# An antibody Fv against an N-acetyltransferase domain

Target, an N-acetyltransferase domain-containing protein (possibly one domain of it): MDIAQEETNTKGRYTATLDGHTGEMTYSRSSPHLIIVDHTFVPDALRGKGVGQALALHAIEEARKGSWKIIPLCPFMRAQVMRHPEWRDVIQG

Starting antibody Fv, heavy chain (HC) then light chain (LC): VH: EVQLVESGGGLVQPGGSLRLSCAASGFDVRYYEIHWVRQAPGKGLEWVAYIIAEYDFESYADSVKGRFTISADTSKNTAYLQMNSLRAEDTAVYYCARSYVSGRIRTFYWGQGTLVTVSS VL: DIQMTQSPSSLSASVGDRVTITCRASQSIYNFLAWYQQKPGKAPKLLIYSASSLQSGVPSRFSGSRSGTDFTLTISSLQPEDFATYYCQQLIGFPLTFGQGTKVEIK

The predicted pose of the binder on its target:
């Protein structure tokens, strides 16, 4: 599963493509040290295939590499973070 | 039009049980955080629990863990709070609320509340 | 847990007075703060979201501001219908938490 990233100024997203369908996780960058994840979308065709979980894990790994924190504002990301206490090193709030 | 209507409140003895309902209209309960917030008579507001039905996720305040269970029936567009082992300090008006996130904005939309009285 | 310290706990004021109510967060909550008005027997009513944005249908005499972790609700000219209890709420960290409330009473 390929995960791509794009960030233009203060807006960014991670995208995962599987079987010709694309899930995404969007964020805004408040500073070099903070992003706010505000939305996660997984098409119905990709449900149950772990696409949302892969997007969440990727966001965590990128935050560790780049030394920034994540505010998990969207409901999906919040649920993932609360199920993964080991992710707290990069979570704000 | 968005509406949340709580029901199921009443008088119950300590150690008893009660189930509250939060009937939603104007939106699909599956895709929103549904919260319960309570207010003891003459006191402030206390967050109790929330559910994200789409992801089968629930979370609770420490004060109610192990005694309360939040759930949803998306076919009835309704959330529930099952309250067991009730105590006098659980006496409160219980509100349900919808939380929605758009960009950097989070807002609550509130129901009108239902009164639970725990008394001998 | 993020603590919201609200002050004052109560105040007495006259119609036409300027009223200020403050909340301080125990850690950064950015702009994730709401202000509510609550009248007896009623649910909280949203006044201000995102620290300073006025909710639709709320009179312009209400305003909110932020300085770091300090947040202020201002009523520029108190009206008879404004006698109520006011709460702040942080909306970023779980458990979600509220200030203790400020009761605004007639002097």

Nobody measured binding here: the structures and the outcomes alike were computed by a model that predicts structure. Residues are numbered sequentially along each chain shown.

## The site

The modelled site joined three kinds of surface on the target. Its strands offered Ser28, Ser30, Leu34, Ile36 and Ile71, a mix of small polar and greasy side chains. A helix offered Pro75, Phe76, Arg78, Ala79, Met82 and Arg83. Loops added Arg47, Leu73 and Gln92.

HC covered most of the helix, with Glu33 on Pro75, Ile52 on Pro75, Tyr55 on Phe76 and Phe57 on Ala79, Met82 and Arg83. HC Glu54 paired with Arg47. LC Tyr30, Phe32 and Ile92 lay over the greasy strand patch, and LC Phe94 rested on Arg78.

## HC loop 3 over the strands

The first round put isoleucine in place of HC Arg104, which hydrogen-bonded to target Ser28 and Ser30 and lay against Ile36. The variant was far inferior by the score, so the starting design remained the current lead. The model gave no placement it was confident in, so no new contacts can be read. Isoleucine has neither charge nor hydrogen-bonding groups in its side chain, which may be why it failed to replace arginine beside two serines.

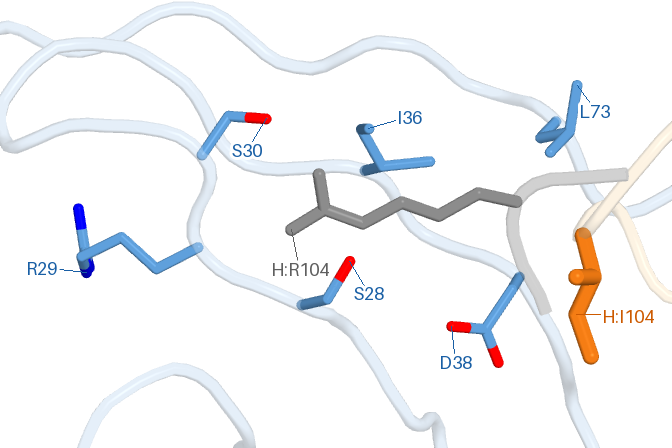
Isoleucine (orange) in place of HC Arg104 (gray), laid onto the earlier design's pose, with target Ser28, Arg29, Ser30, Ile36, Asp38 and Leu73 in blue. Only one of the repeated predictions is pictured each time, with dashes for its possible hydrogen bonds; the text counts only contacts that most of the models share.

The next round tried tyrosine in place of the same HC Arg104, with the same contacts at stake. By the score it too was far inferior, and the current lead stood. Again there was no trustworthy placement. Tyrosine can hydrogen-bond but is uncharged, so the positive charge of arginine may matter here.

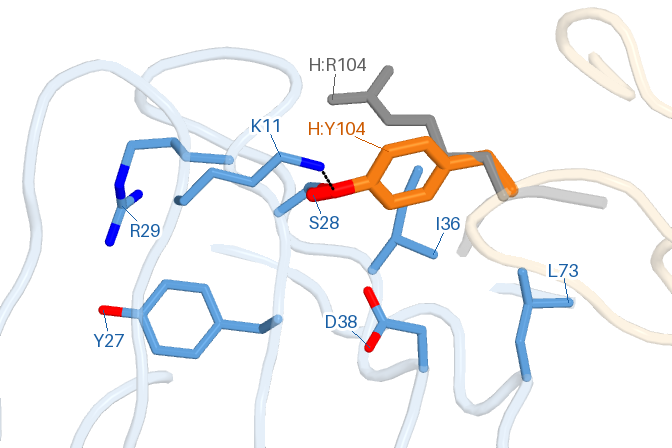
Tyrosine in place of HC Arg104, with target Lys11, Tyr27, Ser28, Arg29, Ile36, Asp38 and Leu73.

## LC loop 3 at the helix and strand

Attention moved to the light chain, with glutamine in place of LC Phe94, whose ring lay on target Arg78. This variant was far superior by the score and became the current lead. The glutamine side chain hydrogen-bonded to the backbone of Arg78 and touched Arg78 and Met82. Nearby, the backbone of LC Gly93 gained a hydrogen bond to Arg78, HC Glu33 came against Arg78, and LC Ile2 met target Gly93. A polar side chain probably suited this charged spot better than a greasy ring.

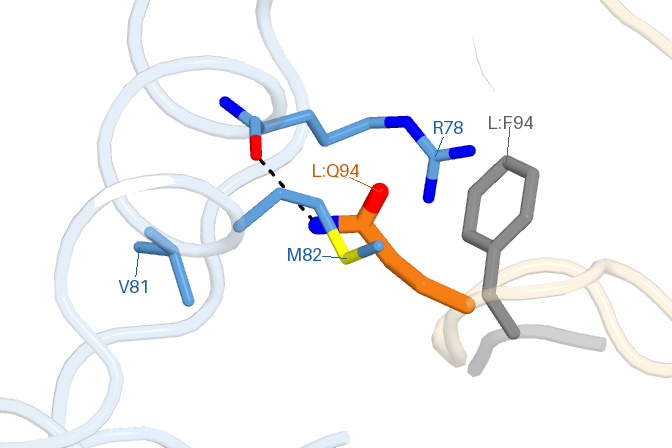
Glutamine in place of LC Phe94, with target Arg78, Val81 and Met82.

With LC Gln94 carried forward, phenylalanine in place of LC Ile92 was tested. The isoleucine touched target Ile71 and Gly93. The result was far inferior by the score, and the lead was kept. Phenylalanine reached Ile71, Gln92 and Gly93, but the three neighbouring contacts gained in the previous round disappeared. The larger ring may have been too bulky for the space.

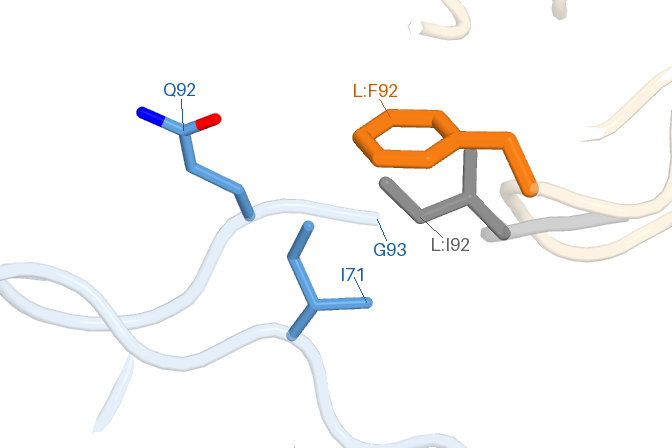
Phenylalanine in place of LC Ile92, with target Ile71, Gln92 and Gly93.

## Around Pro75, Ile71 and Phe76

A round on HC loop 1 placed tyrosine in place of HC Glu33, which touched Pro75 and Arg78 and formed a salt bridge with Arg78. It was inferior by the score, and the current lead did not change. Tyrosine kept both packing contacts and hydrogen-bonded to the backbone of Leu73, yet the salt bridge was gone. HC Arg106 also lost its hydrogen bond to the Leu73 backbone, and HC Arg104 lost the one to Ser28. Losing a negative charge opposite Arg78 is a likely part of the cost.

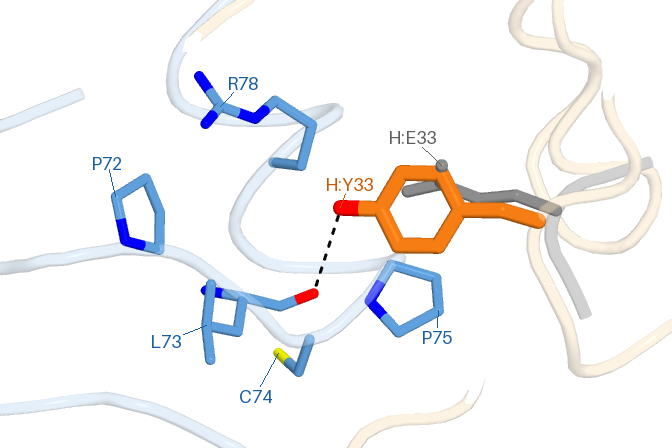
Tyrosine in place of HC Glu33, with target Pro72, Leu73, Cys74, Pro75 and Arg78.

Leucine in place of LC Ile92 came next, again with Ile71 and target Gly93 as the contacts at stake. By the score the variant was far inferior, leaving the lead as it was. Leucine touched the same two residues, but the hydrogen bonds from LC Gly93 and LC Gln94 to Arg78 were lost. Leucine is as large as isoleucine but branches differently, so shape may count here as well as greasiness.

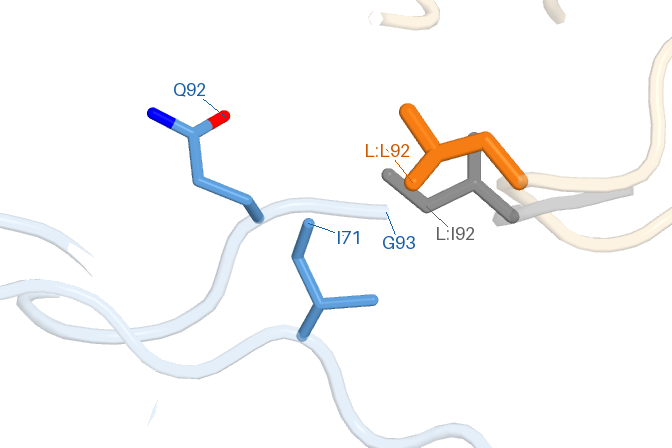
Leucine in place of LC Ile92, with target Ile71, Gln92 and Gly93.

In HC loop 2, valine was put in place of HC Tyr55, whose side chain lay on Phe76 while its backbone hydrogen-bonded to Arg83. The score placed it as inferior, and the current lead held. Valine kept both contacts; the only listed loss was LC Ile2 against target Gly93. The smaller side chain, with no aromatic ring, probably covered Phe76 less well.

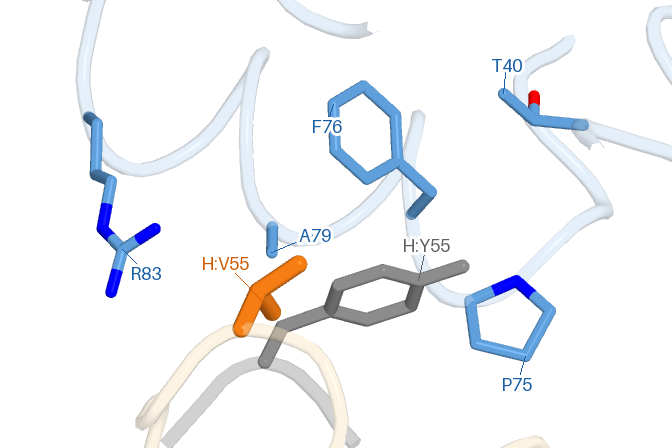
Valine in place of HC Tyr55, with target Thr40, Pro75, Phe76, Ala79 and Arg83.

## HC loop 2 and its neighbours

Another loop 2 round used phenylalanine in place of HC Ile52, which touched only Pro75. The variant was superior by the score and became the current lead, now carrying HC Phe52 and LC Gln94. The ring lay on Pro75 and extended to Phe76. A larger, aromatic side chain plausibly suits this greasy corner of the helix.

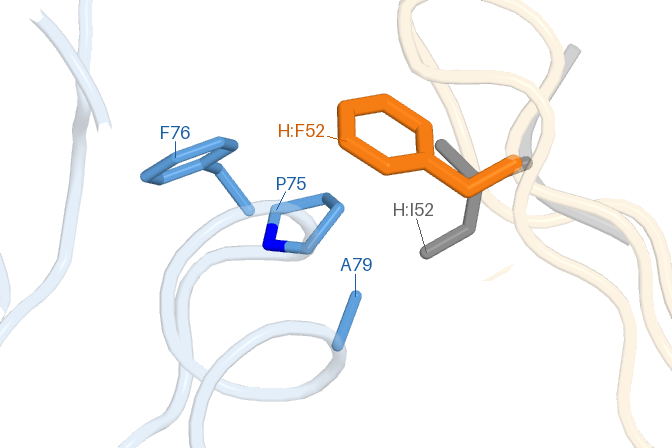
Phenylalanine in place of HC Ile52, with target Pro75, Phe76 and Ala79.

On this new lead, valine in place of LC Ile92 was tried, the isoleucine still touching Ile71 and target Gly93. It was inferior by the score and was set aside. Valine held Ile71 but not Gly93, and the backbone hydrogen bond from LC Gly93 to Arg78 was lost. Being one carbon shorter, valine may simply fill less of the space.

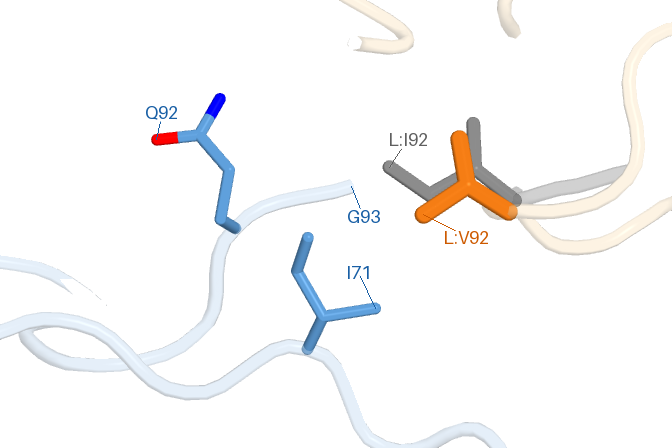
Valine in place of LC Ile92, with target Ile71, Gln92 and Gly93.

Valine was also tested in place of HC Glu33, which touched Pro75 and paired with Arg78. By the score this was far inferior, and the lead stayed put. The model had no confidence in any placement. Valine cannot offer Arg78 a negative charge, in keeping with the result for tyrosine.

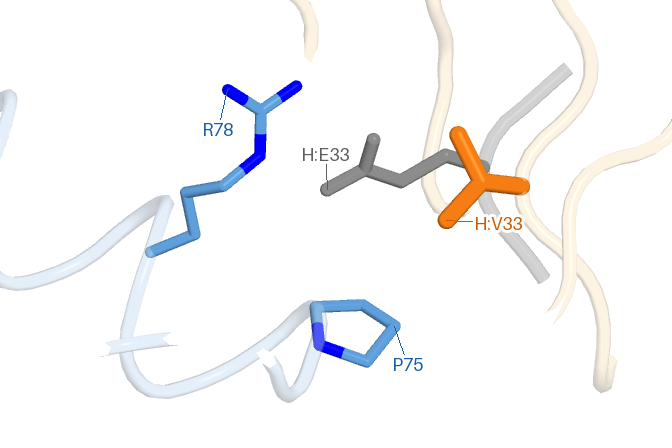
Valine in place of HC Glu33, laid onto the earlier design's pose, with target Pro75 and Arg78.

Leucine in place of LC Ile92 was then repeated, this time with HC Phe52 present. It was again inferior by the score, though less severely than before, and isoleucine was retained. Leucine met Ile71 and target Gly93 as isoleucine had, while the LC Gly93 hydrogen bond to Arg78 vanished once more. The poorer fit of leucine's shape remains the simplest inference.

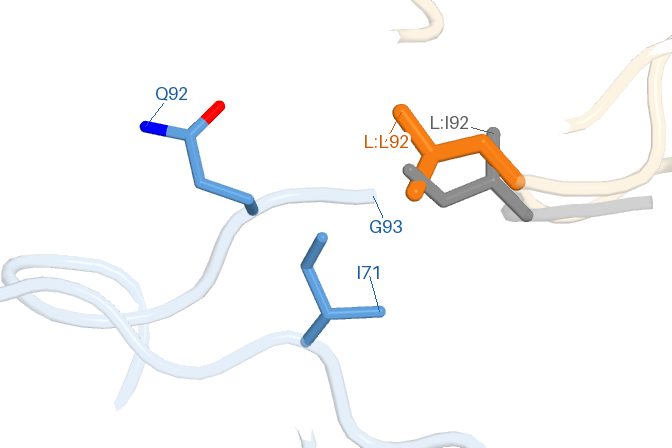
Leucine in place of LC Ile92 in the later lead, with target Ile71, Gln92 and Gly93.

## Around Leu73

Methionine in place of HC Ile105 tested a residue that only grazed Leu73. The two designs were level by the score, so the current lead was retained. Methionine grazed Leu73 in the same way. With so little contact at stake, one greasy side chain probably served as well as another.

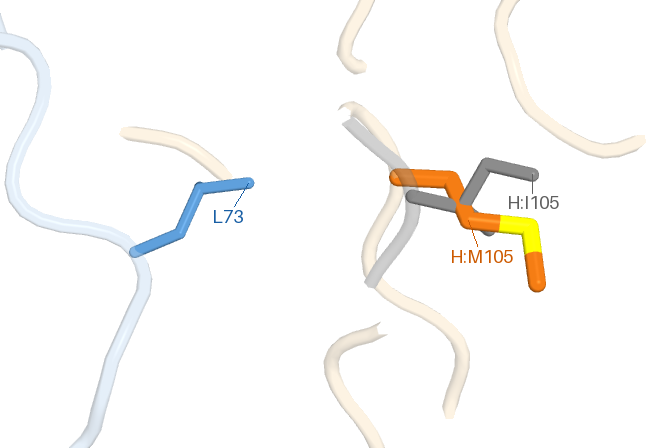
Methionine in place of HC Ile105, with target Leu73.

Leucine then went in place of LC Phe32, which touched Ile71 and Leu73. It too was level by the score and was not adopted. Leucine kept Leu73 but lost Ile71. Around it, HC Arg106 and the LC Gly93 backbone lost hydrogen bonds, while LC Ser28 gained one to Gln92 and LC Tyr30 moved onto Ile36. Gains and losses may have offset each other. Since the LC Gly93 bond vanished here without a penalty, its loss alone is a weak explanation for the results at LC 92.

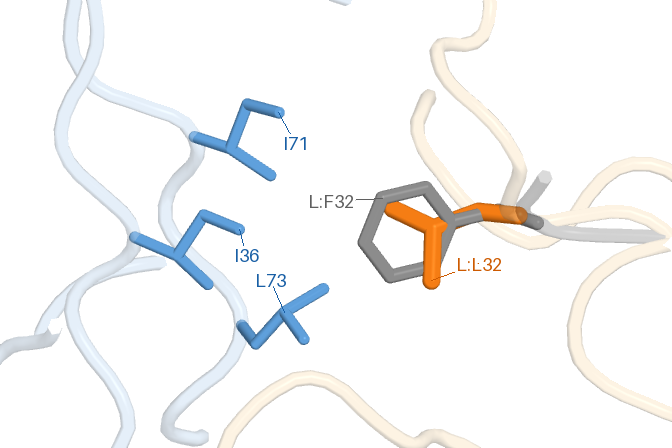
Leucine in place of LC Phe32, with target Ile36, Ile71 and Leu73.

## Return to the helix, strands and Arg47

Histidine in place of HC Tyr55 again challenged the side chain lying on Phe76. The variant was far inferior by the score, and tyrosine stayed. No reliable placement emerged. Histidine is aromatic but smaller and more polar, so, as with valine, reduced greasy cover is a reasonable guess.

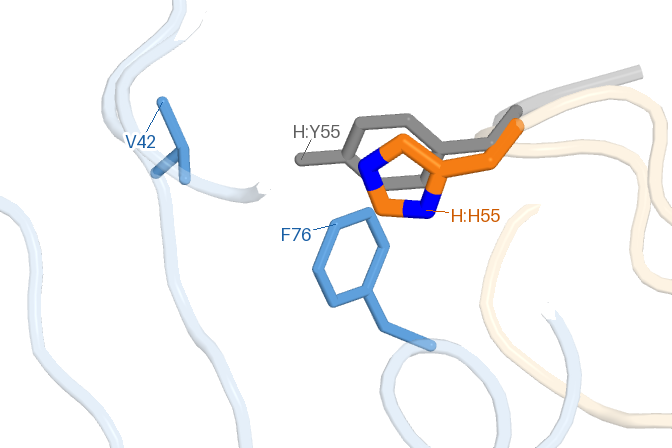
Histidine in place of HC Tyr55, laid onto the earlier design's pose, with target Val42 and Phe76.

Glutamine in place of HC Glu33 changed little but the charge, with Pro75 packing and the Arg78 salt bridge at stake. The score made it far inferior, and glutamate was kept. The model could not place it with confidence. Because the two side chains are nearly the same size, this is the clearest hint that the negative charge itself matters.

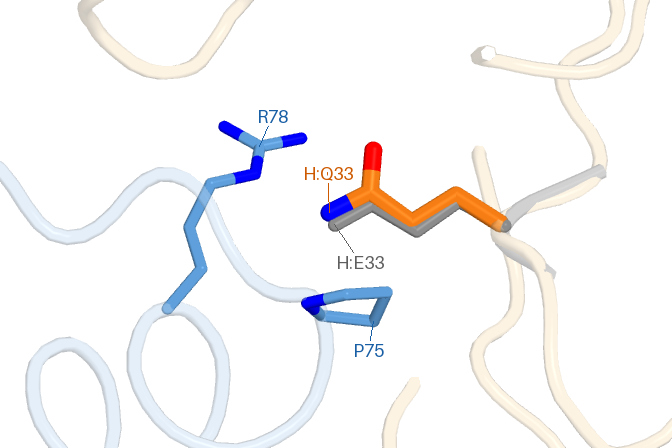
Glutamine in place of HC Glu33, laid onto the earlier design's pose, with target Pro75 and Arg78.

Leucine in place of HC Arg104 followed; in this prediction of the lead, the arginine was listed only against Ile36. By the score the variant was far inferior, and the lead was unchanged. Leucine touched Ser28 and Ile36, so packing was not what it lacked. It had no charge or polar group, which again points to arginine's chemistry.

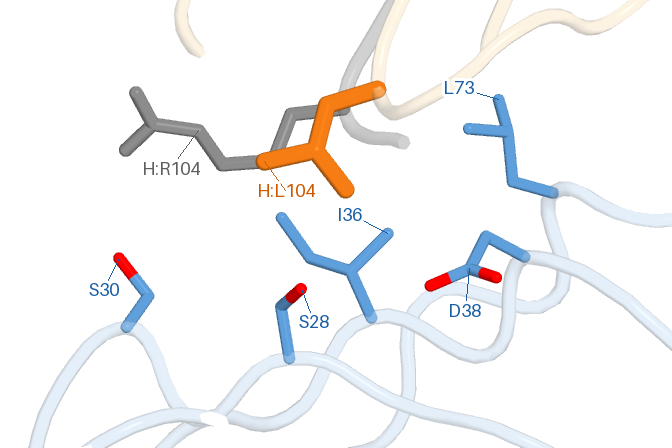
Leucine in place of HC Arg104, with target Ser28, Ser30, Ile36, Asp38 and Leu73.

Aspartate in place of HC Glu54 tested a shorter acid at the salt bridge with Arg47. It was superior by the score and became the current lead. Aspartate formed the same salt bridge, and no other contact was listed as changed, so the contacts do not explain the gain.

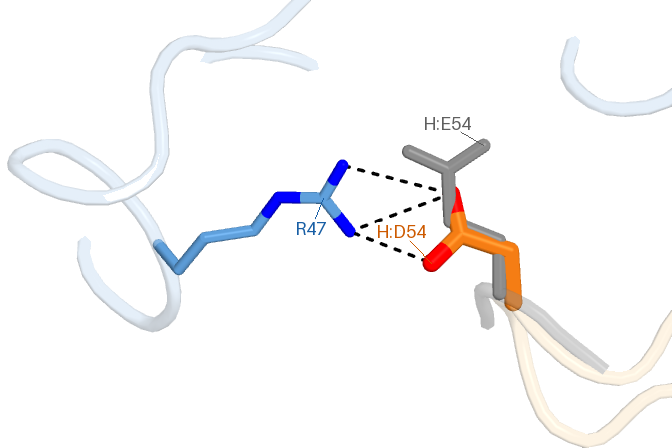
Aspartate in place of HC Glu54, with target Arg47.

## The final design

This last lead was the best overall and far superior to the start by the score. It carried LC Gln94, HC Phe52 and HC Asp54, each adopted as a single replacement.

Final design, HC then LC: VH: EVQLVESGGGLVQPGGSLRLSCAASGFDVRYYEIHWVRQAPGKGLEWVAYIFADYDFESYADSVKGRFTISADTSKNTAYLQMNSLRAEDTAVYYCARSYVSGRIRTFYWGQGTLVTVSS VL: DIQMTQSPSSLSASVGDRVTITCRASQSIYNFLAWYQQKPGKAPKLLIYSASSLQSGVPSRFSGSRSGTDFTLTISSLQPEDFATYYCQQLIGQPLTFGQGTKVEIK

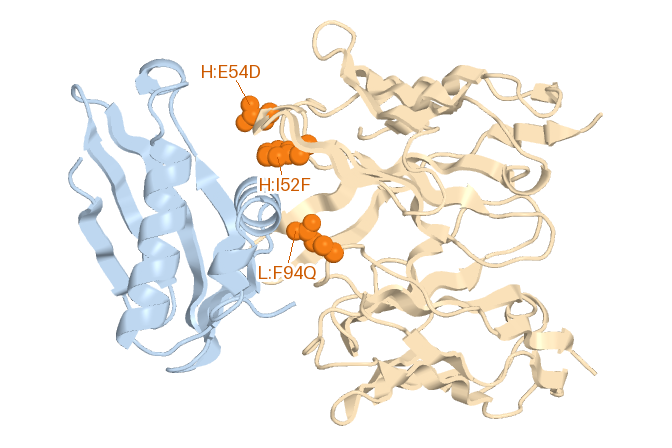
The whole final complex, target pale blue and binder pale orange, with the side chains that differ from the start as orange spheres.

## What this target wants from a binder

The predictions favor matching charge to charge around the rim. HC 33 needed an acid facing Arg78: tyrosine, valine and glutamine all fell short. HC 54 also carried an acid, facing Arg47, and the shorter aspartate was preferred, though no uncharged residue was tried. HC 104 called for arginine over the serines and Ile36; isoleucine, tyrosine and leucine all fared far worse.

On the helix, the predictions favor broad aromatic cover of Pro75 and Phe76: phenylalanine over isoleucine at HC 52, and tyrosine over valine or histidine at HC 55. At LC 94, beside Arg78, polar glutamine was strongly preferred to phenylalanine.

Over Ile71, LC 92 favored isoleucine; phenylalanine, leucine and valine all lost ground, so greasiness alone was not enough. HC 105 and LC 32 tolerated the one greasy swap tried at each. The choices to avoid are uncharged side chains at HC 33 and HC 104, small or more polar ones at HC 55, and a greasy ring at LC 94. Whether any of these designs really binds remains unknown.